Substitution trials on a nanobody against chemocyanin

The target is chemocyanin from Lilium longiflorum: VVYTVGDGGGWTFGTSGWPAGKTFRAGDVLVFKYNPAVHNVVSVPAGGYKSCTASPGSRVFKSGDDRITLSRGTNYFICSVPGHCQGGLKIAVTAA

The starting nanobody, numbered sequentially like the target, is: QVQLVETGGGLVQPGGSLRLSCTASGFTLSSYQMNWVRQAPGKGLEWLSSILPEGGRTLYADSVKGRFTISRDNAKNTLYLQMNSLQPDDTAVYFCAKSDYSSPSGGYDYWGQGTQVTVSS

Computed backbone of the complex, before any changes:
Amino acid sequence: VVYTVGDGGGWTFGTSGWPAGKTFRAGDVLVFKYNPAVHNVVSVPAGGYKSCTASPGSRVFKSGDDRITLSRGTNYFICSVPGHCQGGLKIAVTAA
Amino acid sequence: QVQLVETGGGLVQPGGSLRLSCTASGFTLSSYQMNWVRQAPGKGLEWLSSILPEGGRTLYADSVKGRFTISRDNAKNTLYLQMNSLQPDDTAVYFCAKSDYSSPSGGYDYWGQGTQVTVSS
């Protein structure tokens, strides 16, 4: 299944609650839509999600229309632009 | 050539106020997210505040929320940080910095040499 993160609102502040009430499976695709002059998308481990930090070697997506396939387990994504993750631009998505 | 120059630092007593300025050249300040960060002696960099392009949404670290205010003057291409209720642990070198959107760690691609703020009784 393909999901657009945040639905019509896209990847922006306030999107962290978007996964609630949805069922995800490994192989499902998340589409992150946003203005790439404002945001990015970084896949992080659980610790980075909690602390809003990403390792220097982490993969950064910044196209404004990123398609990311879910792995089994909990997938964590943040915006690493300073202050954005702390301001709530992060999601955790658990896929079966 | 991109350049950022911070001014307005100094010595202030606890409870006091300072306003920092950061003048940008070589780019239009309002087209990018601009940030204030600080580095206390022997510590790493601490993000304090940001102002986003266009609509000017502001963000603050919990440690400064309610005490510091970020703003900009687009006509002067200048970023400001109004700092109120300063305490000794606010002592640091303060930098303005332009966001680097391609960095996974949320880094900065340009910043100035900084301005020293010392809060001492």

Every structure and every effect on binding here is computed rather than measured, with outcomes reflecting how a structure prediction model rates the interface.

Trial 1 makes G107->F + Y108->K in the binder's CDR3. Y108 rests against target P82, which G107 only grazes. The variant is a poorer predicted binder, and the model cannot place it reliably. Losing the ring against proline or adding bulk at the glycine could be responsible. The starting design remains the reference, the best design so far.

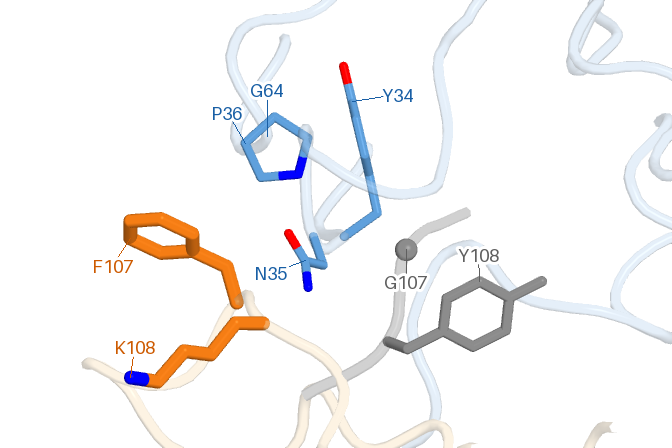
G107->F + Y108->K near target Y34, N35 and P36, with the old binder laid onto the new pose, old side chains gray, new ones orange and target residues blue. These views use one predicted model apiece and draw its polar contacts as dashes; the text counts only contacts that most of the models share.

Trial 2 is S31->E + Q33->E + S102->E. In CDR1, S31 has no stable contact, while Q33 hydrogen-bonds to target H84 and the P82 backbone. In CDR3, S102 brushes target V60 and K62. The modelled interface deteriorates, leaving no dependable pose. Glutamate cannot donate a hydrogen bond to a backbone carbonyl as glutamine can, though the three added charges may also matter.

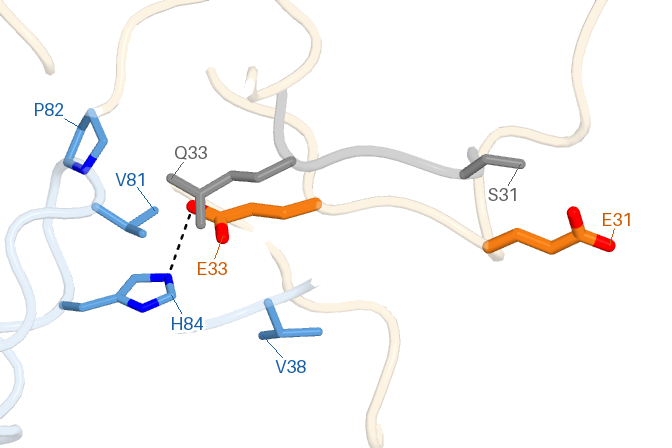
Q33->E + S31->E with target V38, V81, P82 and H84.

Trial 3 combines Q33->M + Y101->E + P104->Q. Besides the Q33 hydrogen bonds, this involves two CDR3 rings: Y101 lies against target A37, V38 and V81, and P104 against P56, S58 and V60. Predicted affinity is lower. The placement is uncertain, plausibly because polar side chains now face largely nonpolar surfaces while position 33 loses its amide.

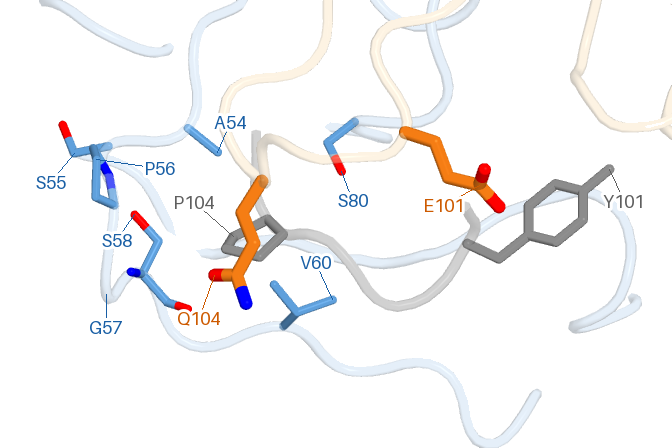
P104->Q + Y101->E with target P56, S58, V60 and S80.

Trial 4 makes S31->N + S99->T + S102->Y. S31 has no regular partner, S99 in CDR3 skims target V81 and P82, and S102 skims V60 and K62. The combination is predicted to improve binding and becomes the reference. Y102 now leans on target K62, while N31 and T99 behave much as their predecessors do. A ring along the lysine's hydrocarbon stem may help, but its contribution is not isolated.

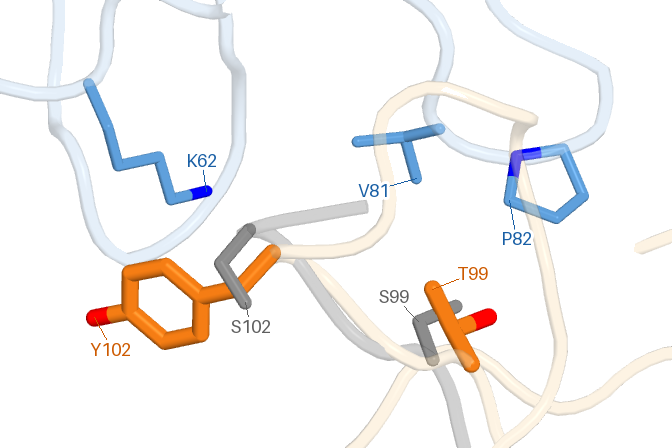
S99->T + S102->Y with target K62, V81 and P82.

Trial 5 is Q33->F + Y101->R + G106->M. Q33 bonds to target P82 and H84, Y101 covers A37, V38 and V81, and G106 in CDR3 lightly meets S80 and P82. This is a far poorer predicted binder, with no trustworthy pose. Lost hydrogen bonds, a charge on a nonpolar patch and crowding at the glycine are all possible causes.

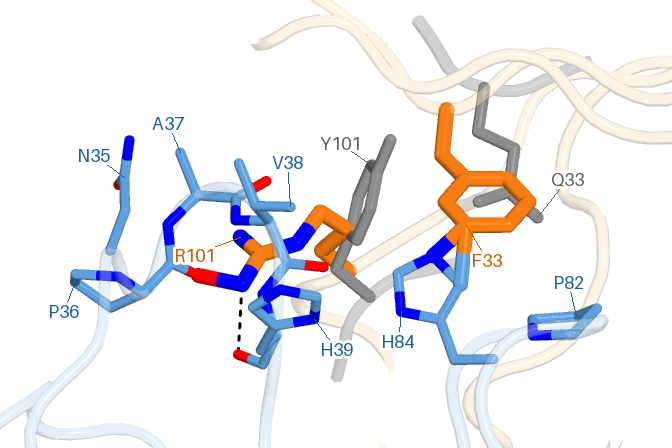
Y101->R + Q33->F with target A37, V38, P82 and H84.

Trial 6 pairs Q33->Y + Y108->T. Both old residues engage target P82, the glutamine through a hydrogen bond and the tyrosine through packing. Predicted affinity is much lower, and no clear binding mode emerges. Disturbing two contacts to the same proline probably removes an anchor.

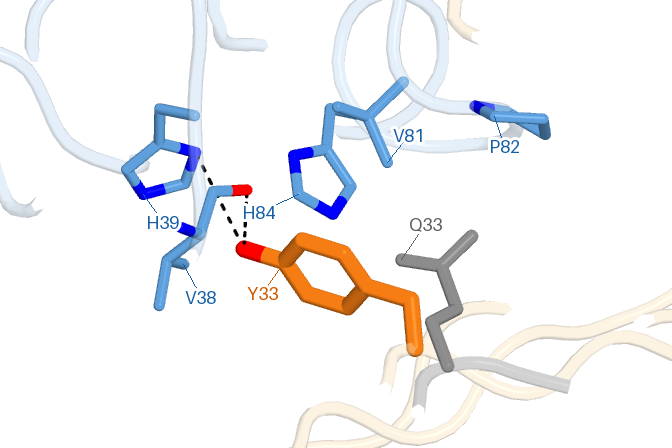
Q33->Y with target V38, V81, P82 and H84.

Trial 7 makes Q33->D + S50->W + R57->L. Q33 bridges target P82 and H84; in CDR2, S50 grazes target P82 and R57 lies against F13. The modelled interface deteriorates sharply and the pose is unresolved. Aspartate is shorter than glutamine and lacks its donor group, and tryptophan may be too large for position 50.

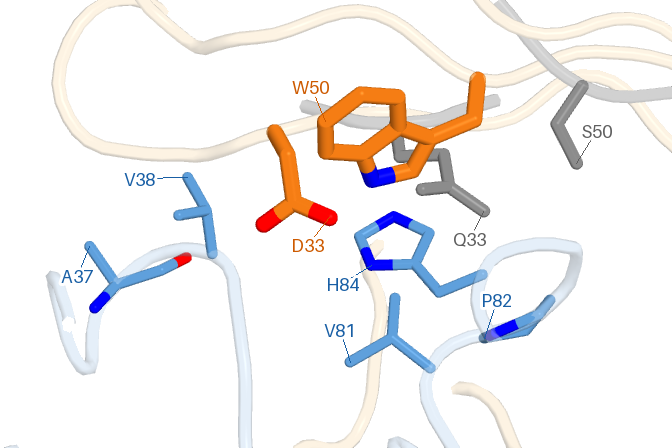
Q33->D + S50->W with target V81, P82 and H84.

Trial 8 tests S50->F + L59->Q in CDR2. S50 hardly reaches target P82, whereas L59 covers F13, G83 and H84. Predicted affinity is about the same, so the reference stays. F50 takes over the leucine's partners, and Q59 meets target G87. The changes may offset each other, suggesting that either position can supply nonpolar cover for this patch.

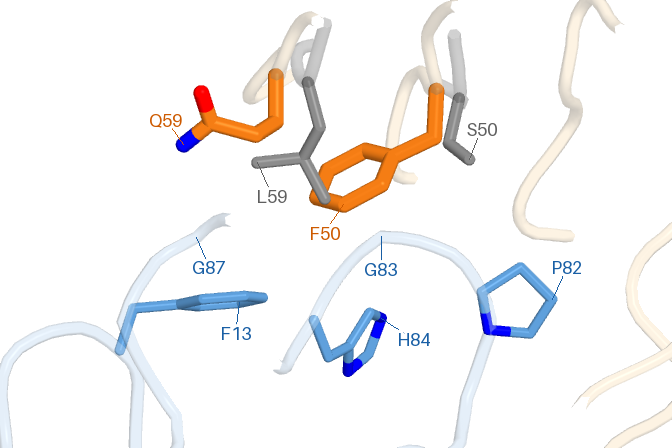
L59->Q + S50->F with target F13, G83, H84 and G87.

Trial 9 is R57->I + Y102->S, replacing residues that rest on target F13 and K62, respectively. The variant is roughly equal by the score and is not carried forward. I57 has no lasting contact, while S102 both touches and hydrogen-bonds to K62. Binder N35 gains contact with target P82, but binder L52 and L59 leave F13, and L59 also leaves H84. Gains and losses may balance, and tyrosine seems dispensable at 102.

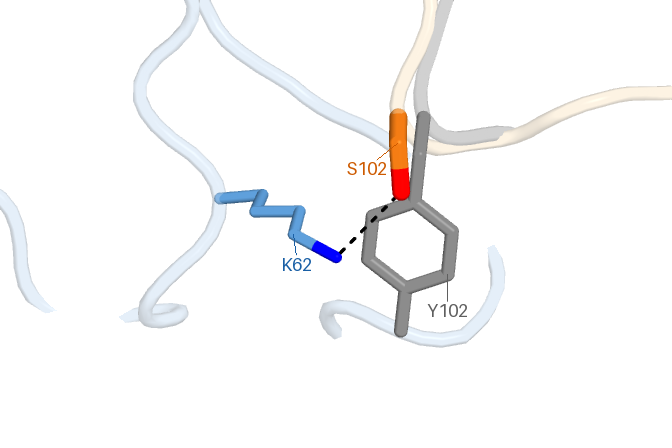
Y102->S with target K62.

Trial 10 combines R57->M + S103->D + S105->L. R57 contacts target F13; in CDR3, the S103 backbone bonds to target S80 and S105 brushes A54. The modelled interface improves, making this the reference. M57 keeps the F13 contact, and D103 only grazes target K62. L105 settles on target V60 and makes a backbone hydrogen bond to S80. Binder P104 leaves V60 and gains a backbone bond to target N40, while binder Y101 leaves V38. Added nonpolar packing and a shifted loop may explain the gain, though no single substitution can be credited.

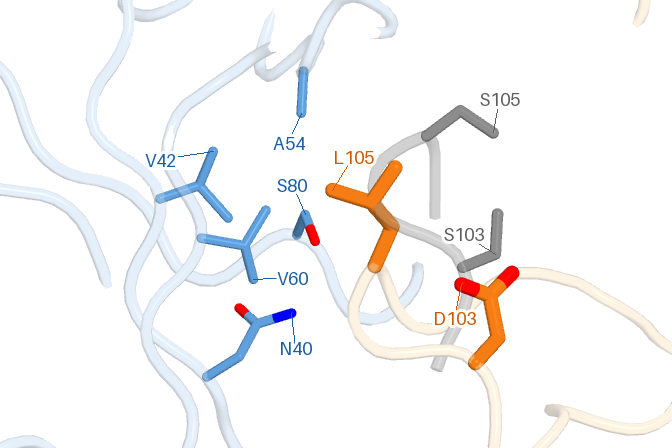
S105->L + S103->D near target N40, A54, V60 and S80, with the old binder laid onto the new pose.

Trial 11 makes Y32->A + Y102->S, in CDR1 and CDR3. Neither tyrosine consistently touches the target in the reference. The result is a better predicted binder and becomes the reference. The new residues make no stable contact either, but binder Y101 gains packing against target V38 and V81 and a backbone bond to K62. Binder P104 loses its N40 bond, and L105 trades target V60 and S80 for A54, S55 and P56. Direct contacts at the substituted positions do not explain the result; smaller side chains may let CDR3 settle differently.

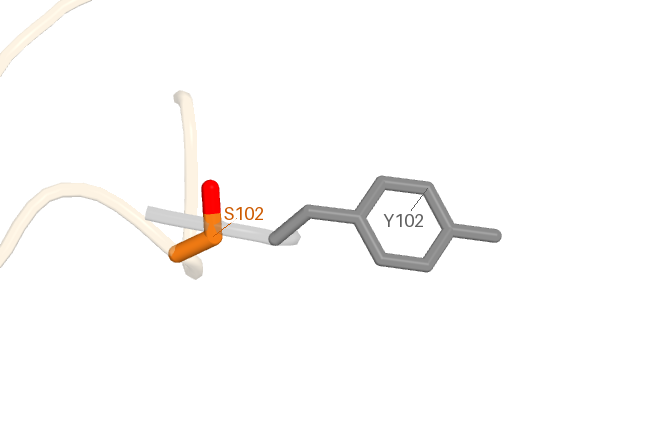
Y102->S, with no target residue close enough to be drawn.

Trial 12 is Y101->F + L105->S. Y101 sits on target V38 and V81 with its backbone bonded to K62, and L105 lies along A54, S55 and P56. The pair is predicted to impair binding. F101 touches target A37 and V38, and S105 makes a backbone bond to S80. Binder P104 regains its bond to target N40 but loses V60 and S80. Reduced nonpolar packing is a likely cause, although the missing hydroxyl and missing leucine cannot be separated.

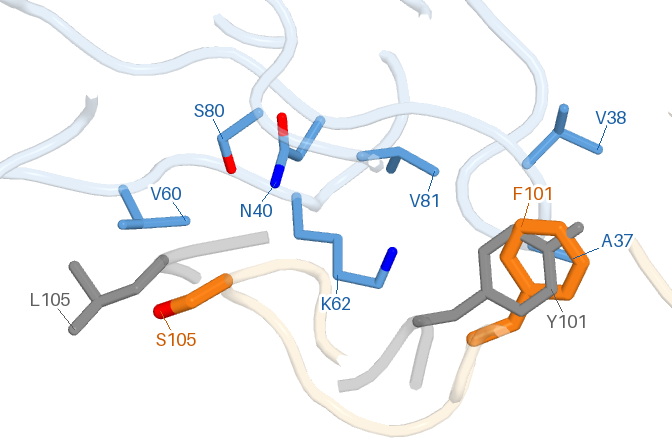
Y101->F + L105->S with target A37, V38, S80 and V81.

Trial 13 makes N35->F + L105->I + Y108->V. Binder N35 in CDR1 grazes target P82, Y108 presses against that proline, and L105 covers target A54 to P56. The variant is far inferior by the score and cannot be positioned with confidence. Adding bulk at 35 while removing the ring at 108 may spoil the fit around P82, and the isoleucine's effect is unknown.

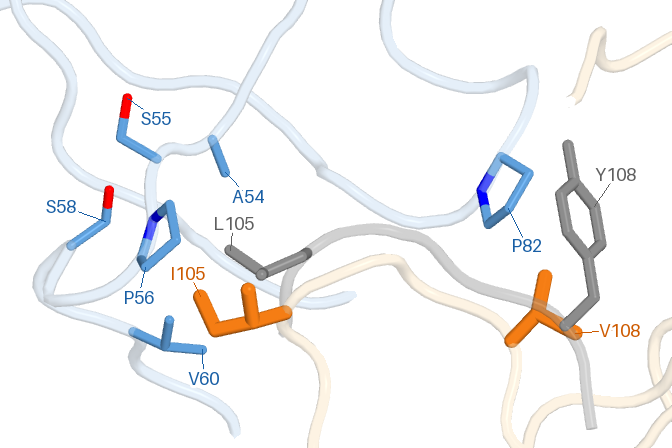
L105->I + Y108->V with target A54, S55, P56 and P82.

Trial 14 combines L59->T + G106->I + Y108->W. L59 covers target F13, G83 and H84, G106 skims S80 and P82, and Y108 rests on P82. Predicted affinity is much lower, with no reliable pose. Threonine may cover the F13 patch poorly, while isoleucine and tryptophan may crowd the proline.

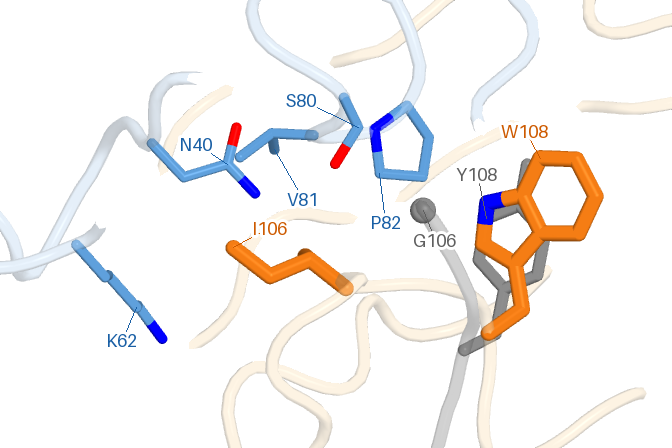
G106->I + Y108->W with target S80, V81 and P82.

The best design overall comes from trial 11 and carries S31->N + Y32->A + R57->M + S99->T + S103->D + S105->L, with position 102 back to serine. It is a far better predicted binder than the start, and its modelled interface is moderately confident.

Its sequence is: QVQLVETGGGLVQPGGSLRLSCTASGFTLSNAQMNWVRQAPGKGLEWLSSILPEGGMTLYADSVKGRFTISRDNAKNTLYLQMNSLQPDDTAVYFCAKTDYSDPLGGYDYWGQGTQVTVSS

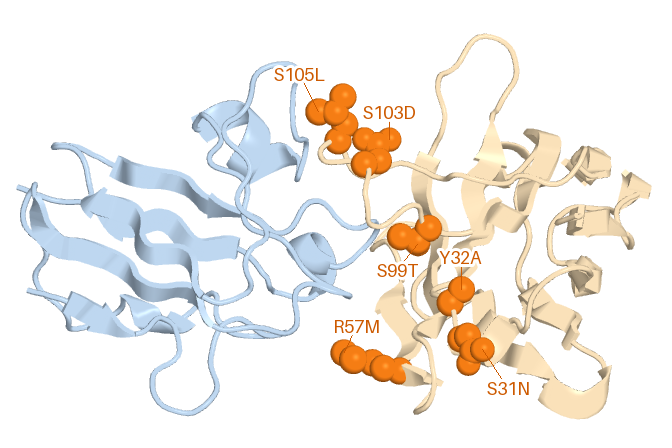
The whole final complex, with the target pale blue, the binder pale orange and side chains that differ from the start as orange spheres.

The predictions favor a binder that surrounds target P82 to H84. Glutamine at binder position 33 supplies hydrogen bonds there, while framework W47 and CDR3 T99 and Y108 enclose the proline. Nonpolar binder residues L52, M57 and L59 cover target F13. CDR3 extends the interface with tyrosine at 101 on target V38 and V81, proline at 104 on V60 and leucine at 105 on A54 to P56, supported by backbone bonds to K62 and S80. Small side chains at binder positions 32 and 102 are favored as a pair.

The predictions disfavor replacing binder Q33 or Y108, putting a charge at 101, or enlarging G106. Every variant with such a change lacks a dependable pose, although each carries other substitutions too, so these cautions are inferred from recurring patterns.